# Recognition of UPF0179 protein AMQ22_01036 by a nanobody

The target is UPF0179 protein AMQ22_01036 from Euryarchaeota.

Target sequence: MILTLLPKNLAKPGFSFVAGEGDKECKECRFYKTCVENLKPGRIYTVSSVRNIEHPCKIHDSGVKIVEVNESKIEAAIPKKYAIEGATSIFSFSCNERCQYHDLCVPDGIKIGDKFHIIAINEKLECPLGNNILRITLKRKD

Starting nanobody, numbered sequentially along the chain: QVQLVESGGGLVQVGGSLRLSCVVSGSIFRYSNVGWYRQAPGKRREMVADISSDGSTNYAGSVKGRFTISRDNAKKTSYLQMNNVKPEDTGVYYCRLESMMIYWGQGTQVTVSS

Computed backbone of the complex, before any changes:
């Protein structure tokens, strides 16, 4: 269970966000540890629950709420030859084409060189370039 | 770095239409709420429309029924379709991303002439 703070209008179960490093003002904030330091910059988190505890925030005029978050699972596309159950893999696929699958082939929250673990192997994708790719659900591994 | 680039501003006649675009660099777009704000000379920046990451929209009362916000996650672009424009719609229009942090574009000028 990881705690952070989000603007009140975004503090909803199922909301996903990319963790930031915080603004200059955040370093002087009494909640800096809970808000910013609990998260790893560049990773994607999903709100699992909202605590009805509000605080003012210099960044968000309407204030923030305490939320519980988990690191999100990532939907991606990888070549079939790398979609094998078992040990930790290295993310190595990329694509420059802006096709219907672009966000899967260049997914958010994981970069070339990152380690990952496959959670599920899903359908084959009809790549316009003829690549033999599958949709997967993955989780980053440190 | 997150960059927001607005385009599509310019001169438009009263009652006319204009389409603004905001292209966002980086992966953050699909996880962010997108807003359009405007500022007329001597006035505060005000919300015009926003669209959440799940597609839900909100509009300022002054633009309801005339403006439509949309987003295309594949192109990392938000659009503001401005129809039946009025002189009070004149101003600099800014794209805003809201997630854990807030990001602003440089703005694009819209001028409504009679």
């Amino acid at each position: 269970m990881i705690l952070t703070l989000l603007p009140k209008n975004l503090a909803k179960p199922g909301f996903s966000f990319v963790a930031g490093e915080g603004d200059k003002e955040c370093k002087e904030c009494r909640f800096y540890k809970t808000c910013v330091e609990n998260l790893k910059p560049g990773r994607i988190y999903t709100v699992s629950s909202v605590r009805n505890i509000e605080h003012p925030c210099k960044i968000h005029d309407s204030g923030v709420k305490i939320v519980e978050v988990n690191e999100s699972k990532i939907e991606a596309a990888i070549p079939k030859k790398y979609a094998i159950e078992g040990a930790t893999s290295i993310f190595s696929f990329s694509c420059n084409e802006r096709c219907q699958y672009h966000d899967l082939c260049v997914p958010d929250g994981i970069k070339i060189g990152d380690k990952f673990h496959i959670i599920a192997i899903n359908e084959k994708l009809e790549c316009p370039l003829g690549n033999n790719i599958l949709r997967i659900t993955l989780k980053r591994k440190d | 770095q997150v960059q927001l680039v607005e385009s599509g501003g310019g001169l438009v006649q009263v009652g006319g239409s204009l389409r603004l675009s905001c292209v966002v660099s980086g992966s953050i777009f699909r996880y962010s709420n997108v807003g359009w704000y405007r500022q007329a000379p001597g006035k505060r920046r005000e919300m015009v429309a926003d669209i959440s990451s799940d597609g839900s929209t909100n509009y300022a009362g002054s633009v309801k029924g005339r403006f439509t916000i949309s987003r295309d996650n594949a192109k990392k672009t938000s659009y503001l379709q401005m129809n039946n424009v009025k002189p009070e719609d004149t101003g600099v229009y800014y794209c805003r991303l809201e997630s854990m942090m807030i990001y602003w574009g440089q703005g694009t000028q819209v001028t409504v002439s009679s």

All structures and binding effects described here were computed, and none was measured.

## Trial 1

The CDR3 mutations E98→S and M101→L together reduced predicted binding. Binder E98 had hydrogen-bonded to target N9 and packed against L10, whereas the shorter serine only grazed L10. Leucine at 101 kept methionine's contact with target G22 but exchanged D23 and C26 for G20. A new salt bridge from binder K76 to target D103 evidently did not compensate, and the starting design remained the current lead.

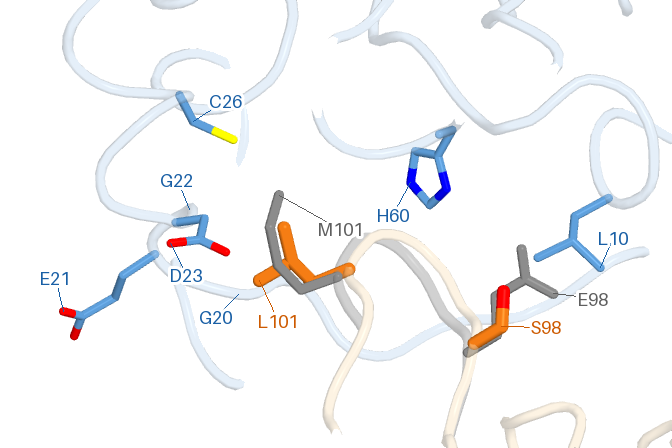
E98→S and M101→L near target L10, G22, D23 and C26, with old side chains in gray, new ones in orange and target residues in blue. The close-ups each come from a single predicted structure, whose polar contacts are dashed; the description keeps to bonds found in a majority of the models.

## Trial 2

With E98→R, computed binding went down sharply. No reliable pose emerged to compare with glutamate's hold on target N9 and L10. Arginine is longer and oppositely charged, and either property may have suited the site poorly.

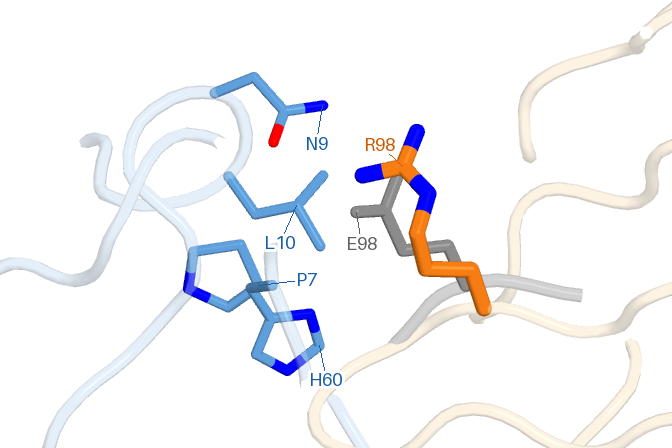
E98→R beside target P7, N9, L10 and H60.

## Trial 3

Pairing S53→D in CDR2 with E98→G greatly reduced predicted binding. Binder S53 had only brushed target F15, while glycine removed the side chain that engaged N9 and L10. That loss was a plausible cause, but the variant could not be placed with confidence, and the added aspartate may also have contributed.

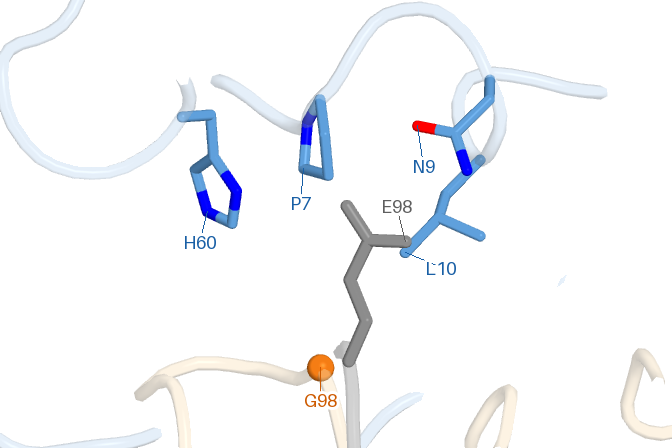
E98→G near target N9 and L10, with the variant superimposed on the earlier design's pose.

## Trial 4

On its own, E98→S caused a large fall in computed binding. Serine made no stable contact with the target, the pose shifted, and binder R30 lost its salt bridge to target D108. Position 98 apparently needed enough reach to engage N9 and L10. The milder loss in trial 1 suggested that M101→L had cushioned this mutation.

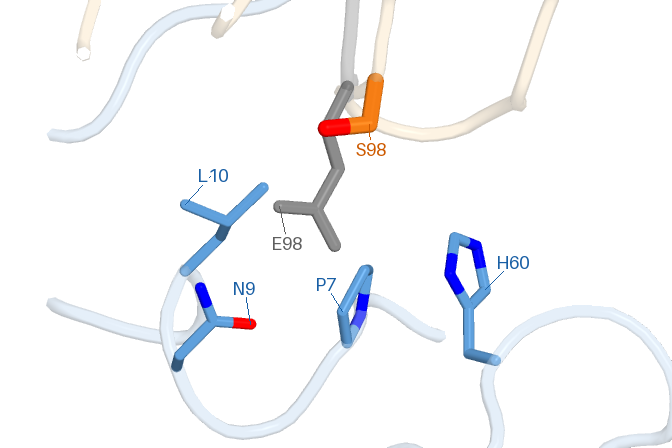
E98→S with target P7, N9, L10 and H60.

## Trial 5

S27→H, in CDR1, left predicted binding essentially unchanged. Histidine still lay against target D108 but lacked serine's hydrogen bond to it, so that bond was probably dispensable. The starting design stayed the current lead.

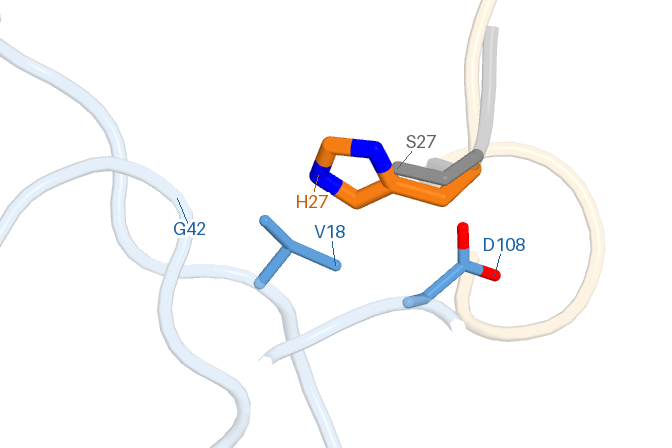
S27→H near target V18 and D108.

## Trial 6

Computed binding went up with N33→Y in CDR1 and E98→Y in CDR3, and this variant became the current lead. Binder N33 had scarcely reached target N9 and L10, but Y33 packed against L10. Y98 preserved the hydrogen bond to N9 and the contact with L10 while extending to P7 and H60.

Tyrosine combines a polar hydroxyl with a broad ring, which likely suited this mixed polar and nonpolar patch, although neither mutation was tested alone. The gain came despite lost packing between binder Y31 and target D108, and between binder M100 and target V36.

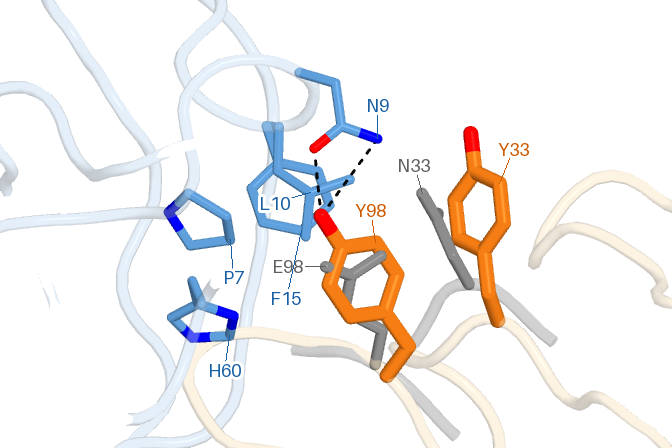
N33→Y and E98→Y around target P7, N9, L10 and H60.

## Trial 7

Predicted binding was reduced by Y31→W in CDR1. Tyrosine had rested on target strand residues S16, F17, V18 and I44. Tryptophan lost F17 but gained packing and a hydrogen bond at D108, while binder S27 lost its packing there. The larger ring may have fitted less well, though the contacts did not clearly explain the decline.

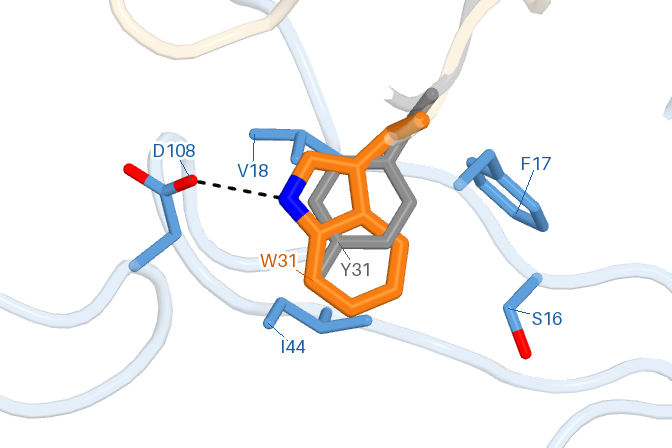
Y31→W against target S16, F17, V18, I44 and D108.

## Trial 8

The CDR3 pair Y98→F and I102→F sent computed binding steeply down. Phenylalanine at 98 lacked the hydroxyl available for bonding to target N9, and at 102 it put a bulky ring where isoleucine had met target I59 and H60. With no dependable pose, the two effects could not be separated.

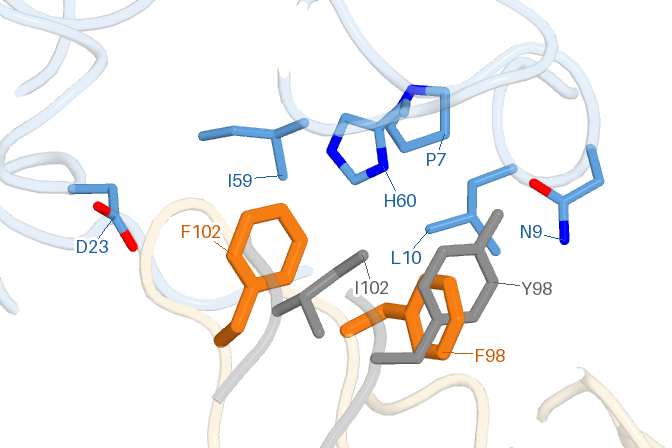
Y98→F and I102→F near target N9, L10, I59 and H60.

## Trial 9

After R30→K in CDR1, predicted binding was about the same, and the current lead was retained. Arginine had by then made only glancing contact with target D108, and lysine found no steady partner. The exchange conserved the positive charge and apparently gave up little.

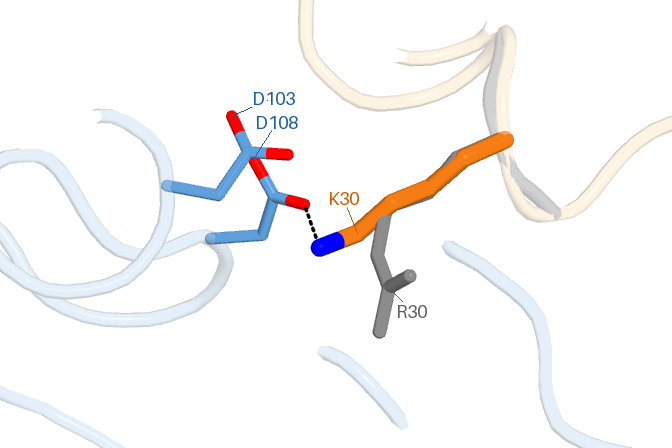
R30→K near target D103 and D108.

## Trial 10

Y103→S, at the end of CDR3, strongly reduced predicted binding and left the pose uncertain. Binder Y103 had only skimmed target G20, too little contact to explain the loss. Its ring may instead have supported the shape of the binder's loop.

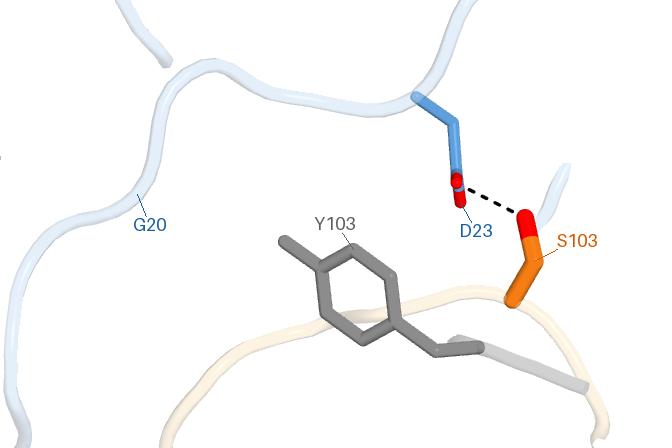
Y103→S near target G20 and D23.

## Trial 11

Computed binding dropped markedly with M101→S. The CDR3 methionine had packed against target G22 and C26, whereas serine held no lasting contact, and binder I28 also lost its packing on target V18. A short polar group probably could not replace methionine's long, pliable nonpolar chain.

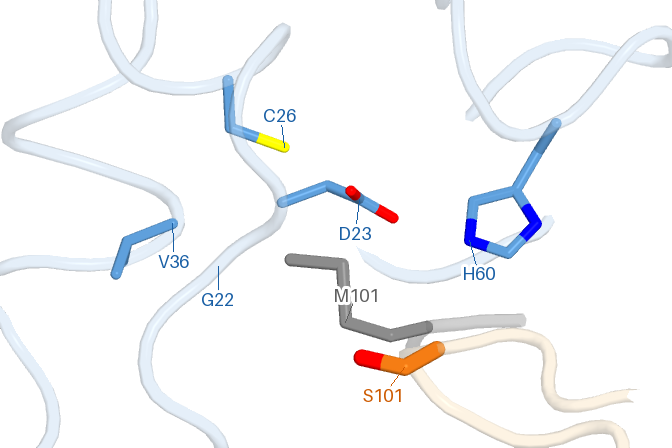
M101→S with target G22, D23 and C26.

## Trial 12

Together, I102→P and Y103→D greatly reduced predicted binding, and no credible pose was found. Binder I102 had packed against target I59 and H60, and Y103 had lain at the edge of G20. Proline could have distorted the CDR3 backbone, while aspartate removed the ring whose loss had been costly in trial 10.

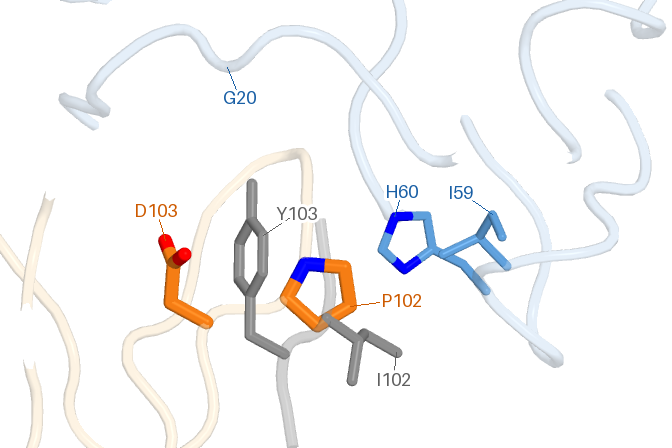
I102→P and Y103→D near target G20, I59 and H60.

## Trial 13

S99→N, also in CDR3, brought a large decrease in computed binding. Serine had lightly touched target P7, L10, F15, F17 and H60. The asparagine variant had no well-defined pose, perhaps because its larger amide could not fit these close, mostly nonpolar surroundings.

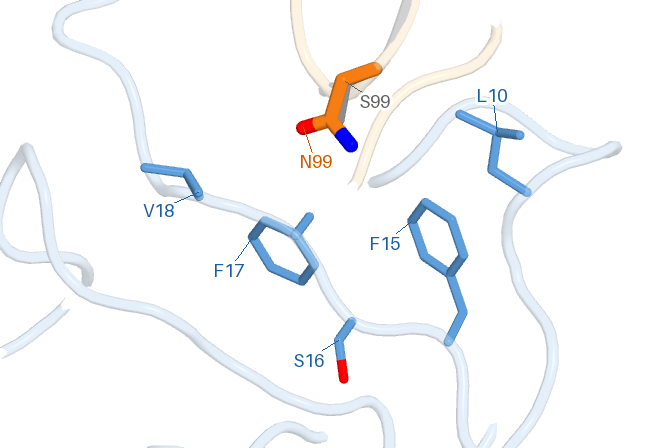
S99→N among target L10, F15 and F17.

## Trial 14

M100→W improved predicted binding and was carried forward into the current lead. The CDR3 methionine had packed among target L6, F17, A19, C35 and L39, with a backbone hydrogen bond to H60. Tryptophan kept all of these, added packing on G20, G22 and V36, and hydrogen-bonded to T4 and the backbone of L5. Binder M101 also gained contact with target I59.

The indole probably filled this largely hydrophobic pocket more completely, while its NH offered a hydrogen-bond donor that methionine's side chain lacked.

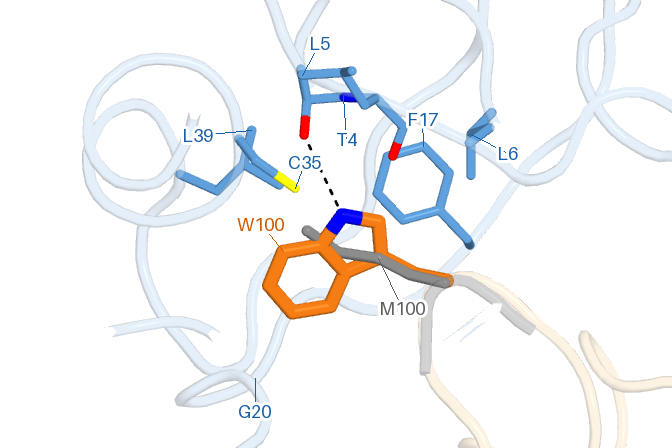
M100→W among target T4, L5, L6, F17, C35 and L39.

## Trial 15

When Y31→R was combined with Y98→A, computed binding went far down. Binder R31 hydrogen-bonded to target S16 and kept contact with I44 but lost V18, and binder S27 no longer packed on target D108. Alanine at 98 gave up P7, N9 and H60 and only just reached L10. This echoed the earlier truncations at 98, although arginine may have shared responsibility.

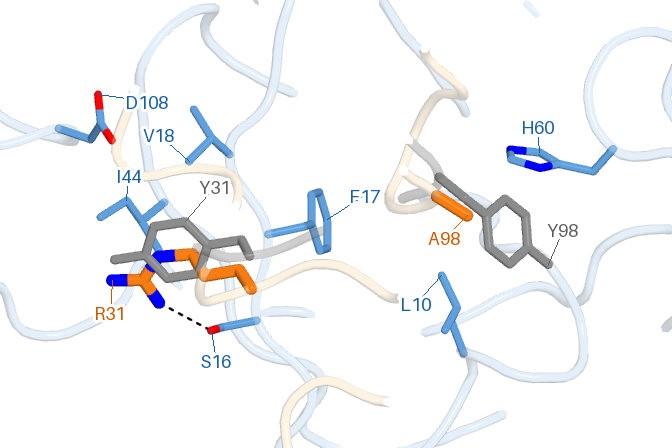
Y31→R and Y98→A with target L10, S16, V18, I44 and H60.

## Trial 16

Predicted binding improved with I28→G in CDR1, making this variant the current lead. Isoleucine's packing on target V18 gave way to a backbone hydrogen bond from G28 to target D108. Binder S27 lost its packing on D108, while framework residue A74 gained contact with target Q100. Glycine's flexibility may have let the loop settle into a better position, outweighing the lost hydrophobic contact.

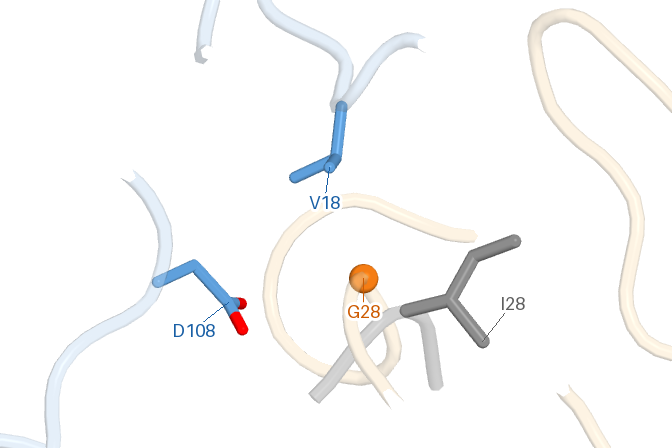
I28→G near target V18 and D108.

## Trial 17

S99→G made no appreciable difference to computed binding and was not adopted. Glycine kept faint contacts with target P7, L10 and H60 but lost F15 and F17, and binder W100 lost its hydrogen bond to the backbone of target L5. Taken with trial 13, this suggested that small size mattered more at 99 than serine's hydroxyl.

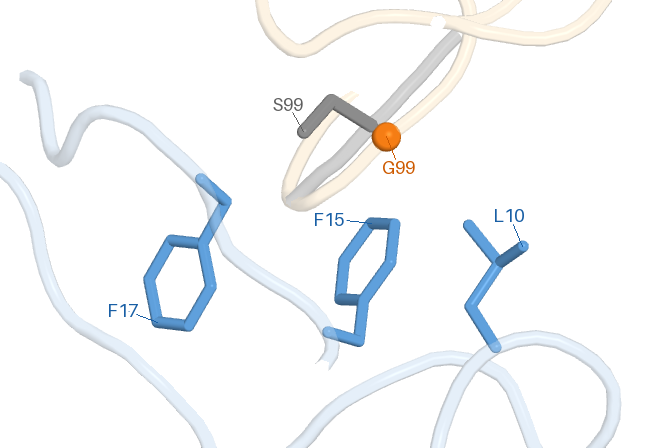
S99→G beside target L10, F15 and F17.

## Trial 18

With R30→W, predicted binding was reduced. In the current lead, binder R30 formed a salt bridge with target D103, despite lying near the like-charged target R135. Tryptophan merely packed against D103, so losing the charge pair probably cost more than was gained by relieving any repulsion.

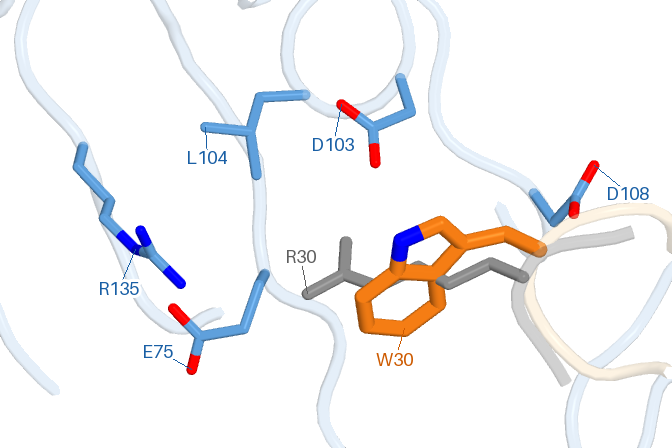
R30→W near target D103, D108 and R135.

## What the target wants from a binder

The best design was that of trial 16, carrying I28→G, N33→Y, E98→Y and M100→W. Its modelled interface was confident, and its predicted binding was greatly improved over the start.

Final nanobody: QVQLVESGGGLVQVGGSLRLSCVVSGSGFRYSYVGWYRQAPGKRREMVADISSDGSTNYAGSVKGRFTISRDNAKKTSYLQMNNVKPEDTGVYYCRLYSWMIYWGQGTQVTVSS

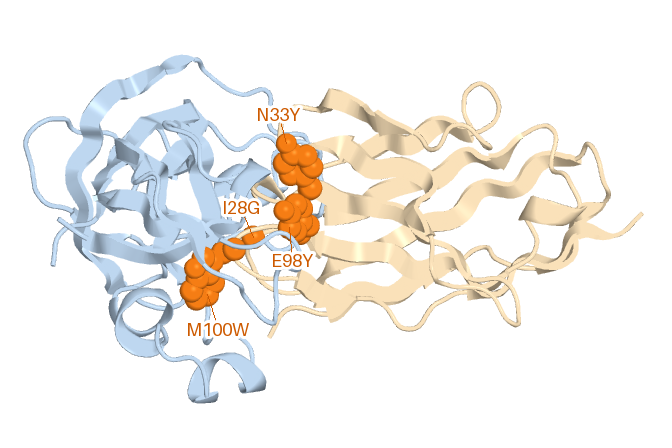
The final complex, with the target in pale blue, the binder in pale orange and side chains that differ from the start as orange spheres.

The predictions favored an interface centered on CDR3. Binder position 100 did best with tryptophan in the pocket lined by target L6, F17, C35 and L39. Position 98 favored a side chain able both to hydrogen-bond to target N9 and to cover L10, with tyrosines at 98 and 33 the best combination tried. Around these, the preferred binder residues were serine or glycine at 99, methionine at 101, isoleucine at 102 against target I59 and H60, and tyrosine at 103.

In CDR1, the predictions favored tyrosine at 31 over target S16, V18 and I44, glycine at 28 with its backbone bonded to target D108, and a positive charge at 30 near target D103. They argued against short side chains or arginine at 98, asparagine at 99, serine at 101 or 103, and tryptophan at 30 or 31.